Shaping a nanobody against a cyanobacterial PilT domain protein

The site on this target, a PilT protein domain protein from Oscillatoriophycideae, poses a mixed chemical problem. It is mostly helical, and its exposed aromatic and aliphatic side chains lie close to charged and polar ones. A binder has to cover the greasy surface without stranding the polar groups. The structures and outcomes described here are all computed, with each design judged at its predicted interface, and none is measured.

Target sequence: MILLDTHIWVWWVDGNQRLTQQHQEWIQQYQLQGLGVSIFSCWEVAKLVENNRLILSCSVSEWLKNALAYPGMQLSI

Starting nanobody sequence: QVQLVESGGGLVQAGGSLRLSCAASGFTSKYTITYWYRQAPGKEREWVAAILDEFGLTEYADSVKGRFTISRDNAKNTVYLQMNSLKPEDTAVYYCYVYDYGEYWGQGTQVTVSA

A model of the two together, with the target as the first chain:
């Protein structure tokens, strides 16, 4: 299992072009073995949206629910 | 000023239950993570559980998973740790902790589990 950085996680979920091809291949390689994000990363997403540093296409609650439901995603410590 | 006050600790027999409370005041942030940590004598402080209260996201250390439940009462601005099936190795001082661009710790509450 690999642990995703908060920005990498958001870019991957949202299909953001800032995610490099190398990161995309890396995520795809480890997706069957497990991708982890921390509860702290969930907090960071919420804080970034609250501070107008991140714009999501839906509410933070809905975004987090959908992002954590991606195949291979696990909430980790 | 931010304050965290733990309560609910005590002496309990193995297999028993306790409910710890962490009452928070002075926070203005919409989103907070509240953690429970514990420290047994002669050991380093270890993480027990966490809750991101706005979204109901919870996580637990493997040693307590299935036995402990973290929850929040938003009306009272209080986080709880329900501890069931207690074991002597759960004996420790339990601390609540909040991170919100700074570290905030409570005073701790003693939990003692007797055989």
């Amino acid at each position: 299992m690999i642990l995703l950085d908060t920005h990498i996680w958001v870019w991957w979920v949202d299909g953001n072009q800032r995610l490099t091809q190398q990161h995309q291949e890396w995520i795809q390689q480890y997706q069957l073995q497990g991708l982890g994000v921390s509860i702290f990363s969930c907090w960071e997403v919420a804080k970034l949206v609250e501070n107008n540093r991140l714009i999501l296409s839906c509410s933070v609650s809905e975004w987090l629910k959908n992002a954590l439901a991606y195949p291979g995603m696990q909430l980790s410590i | 000023q931010v304050q965290l006050v733990e309560s609910g600790g005590g002496l309990v027999q193995a297999g028993g239950s306790l409910r710890l409370s962490c009452a928070a005041s002075g926070f203005t942030s919409k989103y907070t993570i509240t953690y429970w940590y514990r420290q047994a004598p002669g050991k380093e402080r270890e993480w027990v559980a966490a809750i991101l209260d706005e979204f109901g996201l919870t996580e637990y250390a493997d040693s307590v998973k299935g036995r402990f439940t973290i929850s929040r009462d938003n009306a009272k601005n209080t986080v709880y740790l329900q501890m069931n099936s207690l074991k002597p190795e759960d004996t420790a001082v339990y601390y609540c902790y909040v991170y919100d661009y700074g570290e905030y710790w409570g005073q701790g509450t003693q939990v003692t589990v007797s055989a």

Numbering runs sequentially along each chain and follows no antibody scheme. Every mutation is in the nanobody, and each round is made from, and compared with, the best design so far.

At the start, the binder's I33 and Y99 cover target F40 and W43, while its CDR2 residues L52, F55 and L57 lie across a hydrophobic stretch that includes target I39, C42, L64 and L68. Binder S29, D100 and Y101 make polar contacts with target K47 and N51.

Round 1 tries S29T+Y101W, and predicted binding is about the same. In CDR1, threonine keeps the hydroxyl and the hydrogen bond to target K47. In CDR3, tryptophan rests against target W43 and K47 as tyrosine does, but loses the hydrogen bond to N51. The larger ring may make up for that loss. The starting design stays.

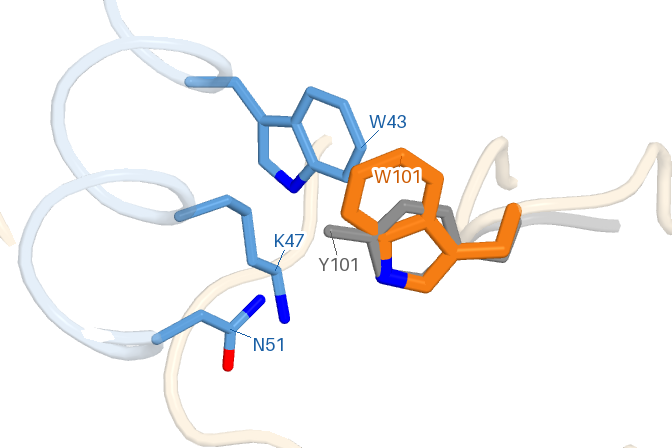
Y101W beside target W43, K47 and N51, with the old side chain in gray, the new one in orange and target residues in blue. The close-ups each come from a single predicted structure, whose polar contacts are dashed; only those that persist from model to model count as bonds in the text.

In round 2, S29R+Y31T is predicted to bind far worse, and the nanobody finds no reliable placement. Binder S29 had hydrogen-bonded to target K47, and Y31 had covered A46, K47 and E50. Arginine would bring a positive charge toward the lysine, while threonine is too short to replace the ring. Either could be responsible.

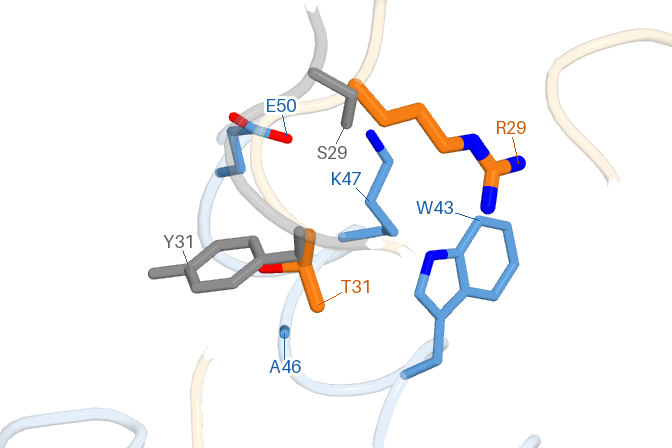
Y31T+S29R laid onto the earlier pose, near target W43, A46, K47 and E50.

Round 3, I33R+L57V, is predicted to impair binding severely, leaving no trustworthy model of the complex. Binder I33 in CDR1 had sat against target F40 and W43, and L57 in CDR2 against I39, C42 and L68. Valine keeps the aliphatic character, so the likelier problem is a long, charged arginine in a tight nonpolar spot.

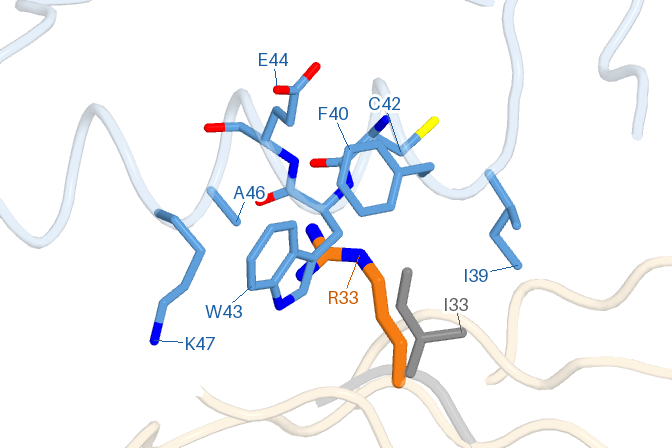
I33R laid onto the earlier pose, among target residues including I39, F40 and W43.

With K30R+Y31K in round 4, predicted binding is much weaker and the binding mode is uncertain. Binder K30 only grazes target E50, and arginine preserves its charge. Lysine at 31 is the bigger change: it removes the ring from target A46, K47 and E50 and plausibly adds repulsion from K47.

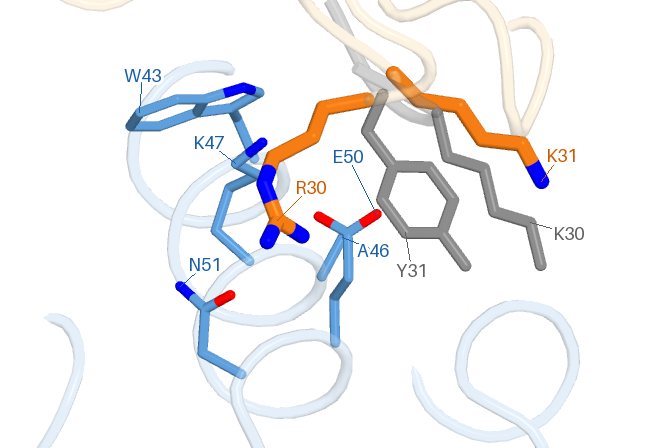
Y31K+K30R laid onto the earlier pose, near target A46, K47, E50 and N51.

Round 5 brings L57V+E59M, which is predicted to boost binding. In CDR2, E59 had only skimmed target L75, S76 and I77, whereas methionine settles against them and reaches I39. A flexible, uncharged chain seems to suit this mostly nonpolar patch better than a carboxylate. V57 keeps target I39 and L68 but gives up C42, and binder A50 loses contact with I39. Both mutations carry forward. That valine is tolerated here also strengthens the case against I33R in round 3.

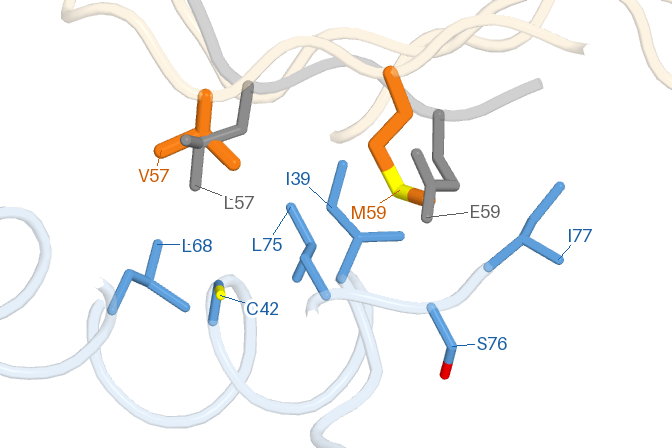
L57V+E59M with target I39, C42, L68, L75, S76 and I77.

Y31H+L52A, in round 6, is predicted to bind much worse and yields no dependable pose. Binder Y31 had rested on target A46, with its backbone hydrogen-bonded to W43 and K47, and L52 had filled the space by I39, C42 and W43. Alanine would leave that space largely empty, and histidine offers a smaller, more polar ring. Their effects cannot be separated.

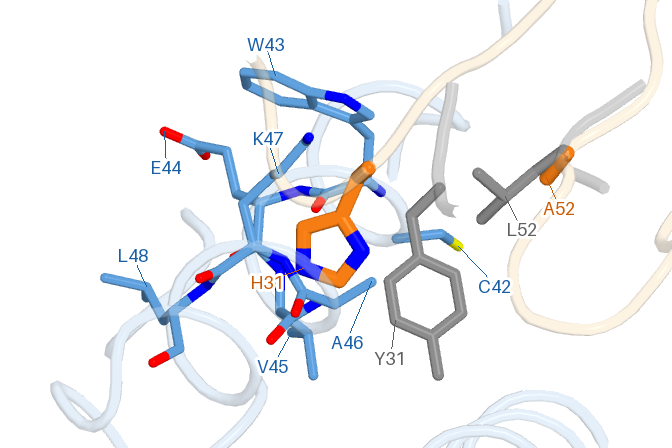
Y31H+L52A laid onto the earlier pose, near target C42, W43, A46 and K47.

Round 7 pairs M59E+D100Y and is predicted to diminish binding sharply, with no clear docking arrangement. The first mutation takes methionine away from target I39, L75, S76 and I77, and the second removes the acid that forms the CDR3 salt bridge with target K47. Since the starting design docks with E59, losing the salt bridge or adding the bulky ring probably contributes.

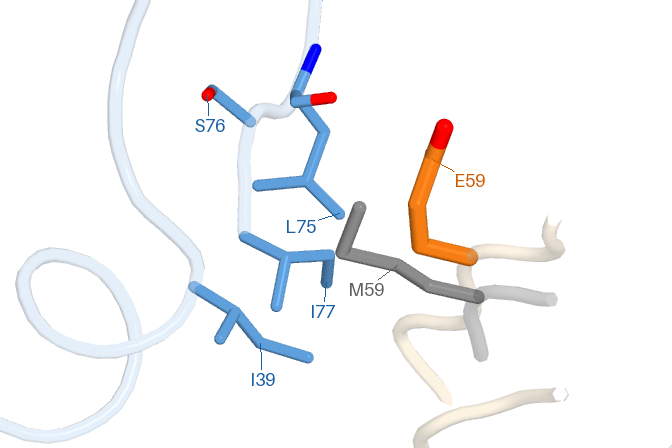
M59E beside target I39, L75, S76 and I77.

Predicted binding is also far weaker for L52D+M59E in round 8, where the complex cannot be modelled with confidence. Besides giving up the methionine, this puts a short, charged side chain where binder L52 met target I39, C42 and W43. Burying a carboxylate there would likely be costly.

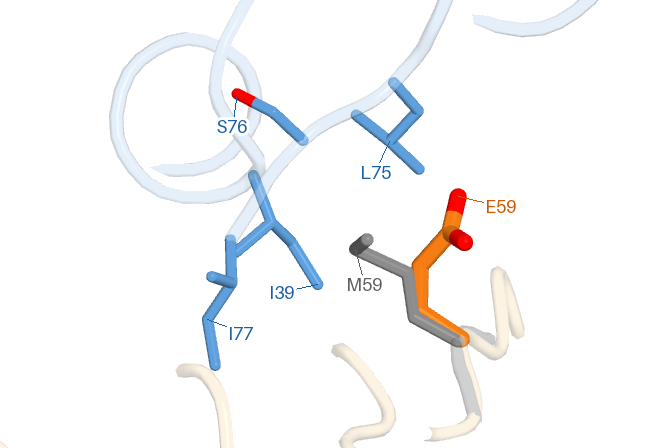
M59E laid onto the earlier pose, beside target I39, L75, S76 and I77.

In round 9, I33F+D100W is predicted to impair binding greatly, and no convincing pose emerges. Phenylalanine is hydrophobic but may be too large for the space binder I33 occupies against target I39 and W43. Tryptophan at 100 adds further bulk and cannot form the salt bridge with target K47.

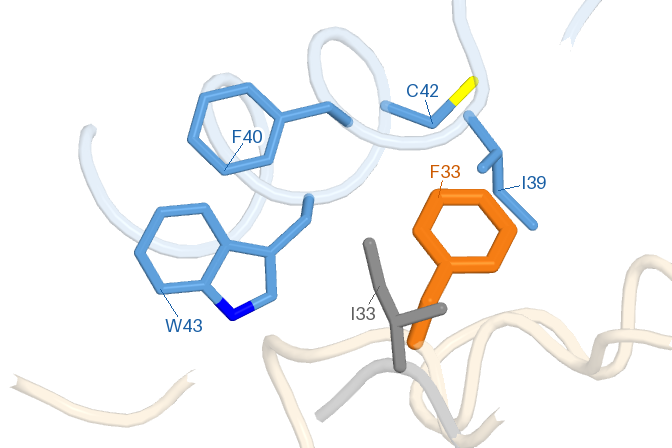
I33F laid onto the earlier pose, among target I39, F40, C42 and W43.

Round 10 tries K30D+T32Y, and this design is predicted to bind better. Both CDR1 positions stay at the fringe, with 30 just brushing target E50 and 32 just brushing W43, before and after. Elsewhere, binder D100 gains a hydrogen bond to target W43. The mutated residues' own contacts do not explain the gain, which may come from a small shift in the loops. Both mutations are kept.

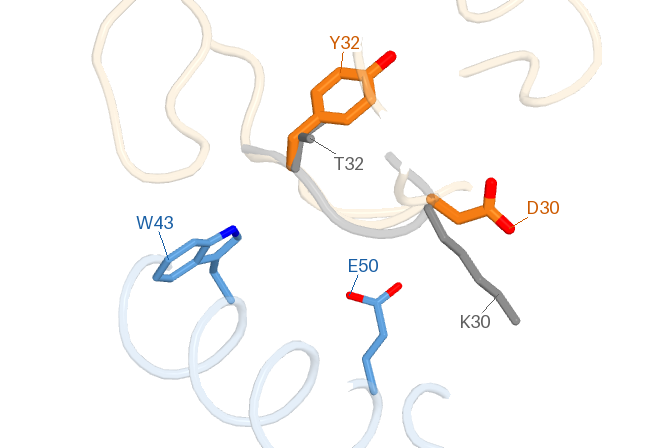
K30D+T32Y near target W43 and E50.

Round 11 applies M59E+D100Y to this updated design, and predicted binding is far weaker, with no settled placement. Binder M59 had again been covering target I39, L75, S76 and I77, and D100 had held both the salt bridge to K47 and the hydrogen bond to W43. The changes in CDR1 do not rescue the pair.

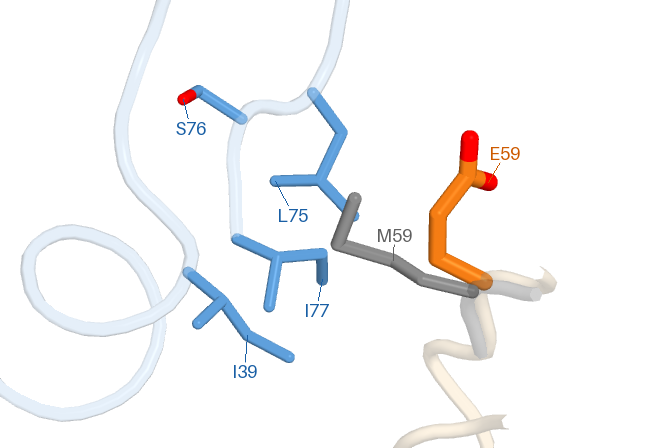
M59E with target I39, L75, S76 and I77.

T28D+Y31F, in round 12, is predicted to improve binding. Binder position 28 has no lasting target contact with either residue. F31 does what Y31 did, lying against target A46 and V60 with a backbone hydrogen bond to K47, and binder Y35 newly meets target I77. A ring without a hydroxyl may suit those nonpolar neighbors, but the contacts do not show which mutation helps. Both join the best design so far.

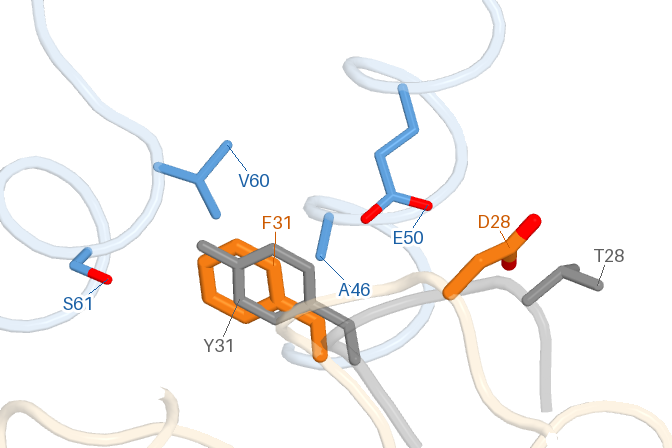
Y31F+T28D near target A46, E50, V60 and S61.

Round 13, D53E+V57M, is predicted to bind far worse. In CDR2, D53 hydrogen-bonds to target S61, while the longer glutamate finds no stable partner. M57 keeps target L64 and L68 but trades I39 for C42. Binder F55 gains contact with target A46, V60 and L64, and binder F31 loses V60. The longer side chains seem to rearrange the loop, and its new packing does not make up for what is lost.

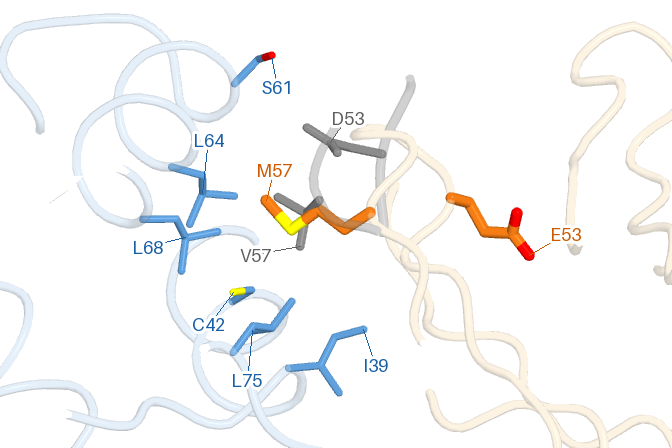
V57M+D53E with target I39, C42, S61, L64, L68 and L75.

In round 14, T58I+Y101S is predicted to diminish binding. Binder position 58 remains at the edge of target L75. Serine at 101 falls out of contact, giving up the tyrosine's packing with target W43 and K47 and its hydrogen bond to N51. CDR1 changes too: F31 moves against target W43 and K47 but loses its backbone hydrogen bond, S29 loses its bonds to K47 and E50, and D30 comes near the like charge of E50. The missing ring is the more plausible cause.

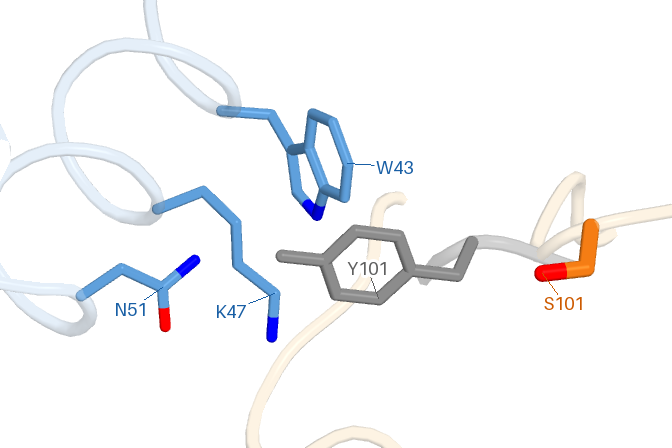
Y101S beside target W43, K47 and N51.

Predicted binding is much weaker with F31Y+L52V in round 15. Binder Y31 keeps target A46 and the backbone bond to K47 but loses V60. V52 touches target I39 and C42 but no longer reaches W43, and binder D100 loses its hydrogen bond to that tryptophan. Tyrosine at 31 served in earlier best designs, so the shortened residue 52 is the stronger suspect.

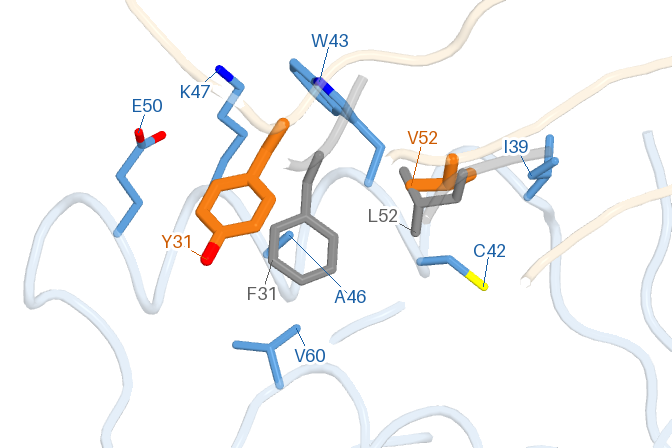
F31Y+L52V with target I39, C42, W43, A46, K47, E50 and V60.

Round 16 tests D30L+Y101F, which is predicted to impair binding heavily. L30, like D30, hardly meets target E50. F101 keeps target W43 and K47 but lacks the hydroxyl that bonds to N51. Binder S29 and D53 also lose their hydrogen bonds to target E50 and S61, while F31 shifts from V60 toward K47 and E50, and F55 picks up A46. Tryptophan gave up the N51 bond in round 1 with no net penalty, so that loss alone is an unlikely explanation.

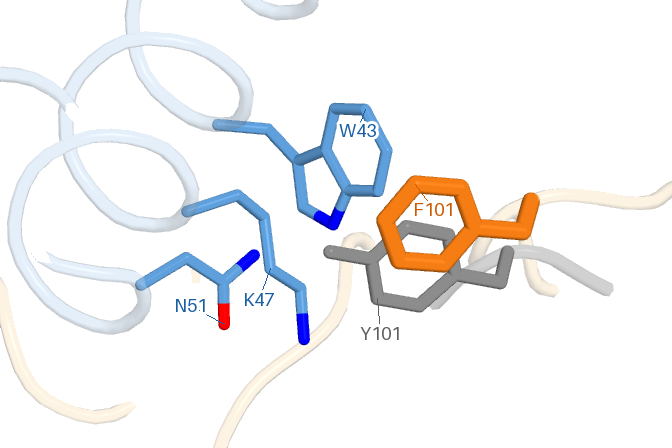
Y101F beside target W43, K47 and N51.

In round 17, D30Y+L52E is predicted to bind far worse, and no credible pose is found. Binder D30 had been peripheral to target E50, whereas L52 had pressed against C42 and W43. As with aspartate in round 8, a charge in this nonpolar space is the likely trouble, though the tyrosine may contribute.

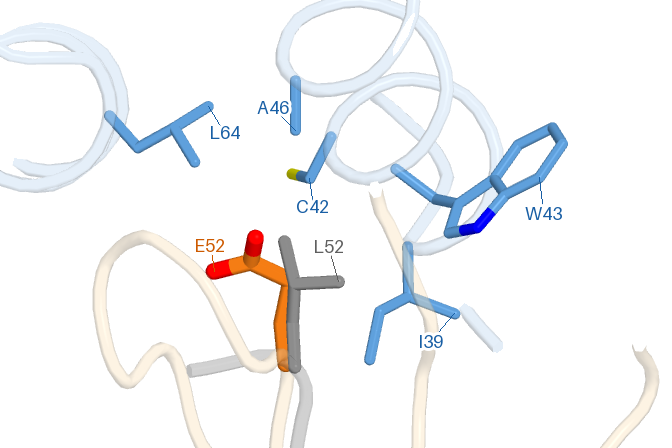
L52E laid onto the earlier pose, among target I39, C42, W43, A46 and L64.

The best design overall comes from round 12 and carries T28D+K30D+Y31F+T32Y+L57V+E59M. It is predicted to bind far better than the start, with moderate confidence in the modelled interface.

Final nanobody sequence: QVQLVESGGGLVQAGGSLRLSCAASGFDSDFYITYWYRQAPGKEREWVAAILDEFGVTMYADSVKGRFTISRDNAKNTVYLQMNSLKPEDTAVYYCYVYDYGEYWGQGTQVTVSA

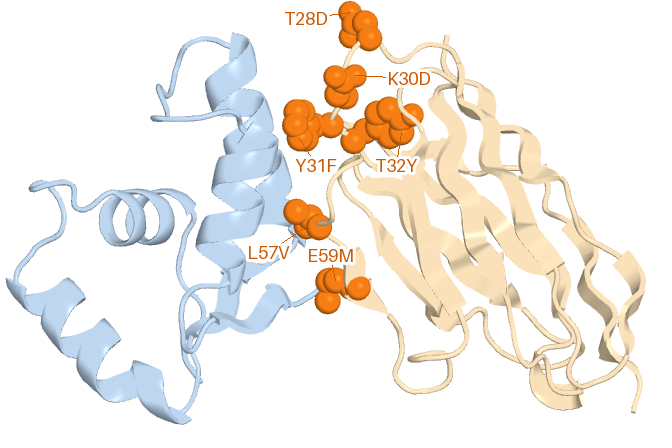
The final complex, with the target in pale blue, the binder in pale orange and the side chains that differ from the start as orange spheres.

The predictions favor a close-fitting hydrophobic center around target I39, F40, C42 and W43, supplied by binder I33 and L52 and flanked by the rings of Y99 and Y101. They also favor phenylalanine or tyrosine at binder 31, over target A46, and a compact aliphatic residue at 57, toward target L64 and L68. Methionine at 59 suits the patch from target L75 to I77, where binder Y35 and W47 also meet I77.

Around this center, the favored designs keep their polar partners: binder D100 for target K47 and W43, S29 for K47 and E50, and D53 for S61. Position 101 appears to need a large aromatic residue, with tyrosine also reaching target N51.

The predictions argue against charge or extra bulk at binder 33, shorter or acidic residues at 52, small or polar replacements for the ring at 31, longer side chains at 53 and 57 together, and aromatics in place of D100. Because every round changes two residues, these preferences for individual positions remain inferences.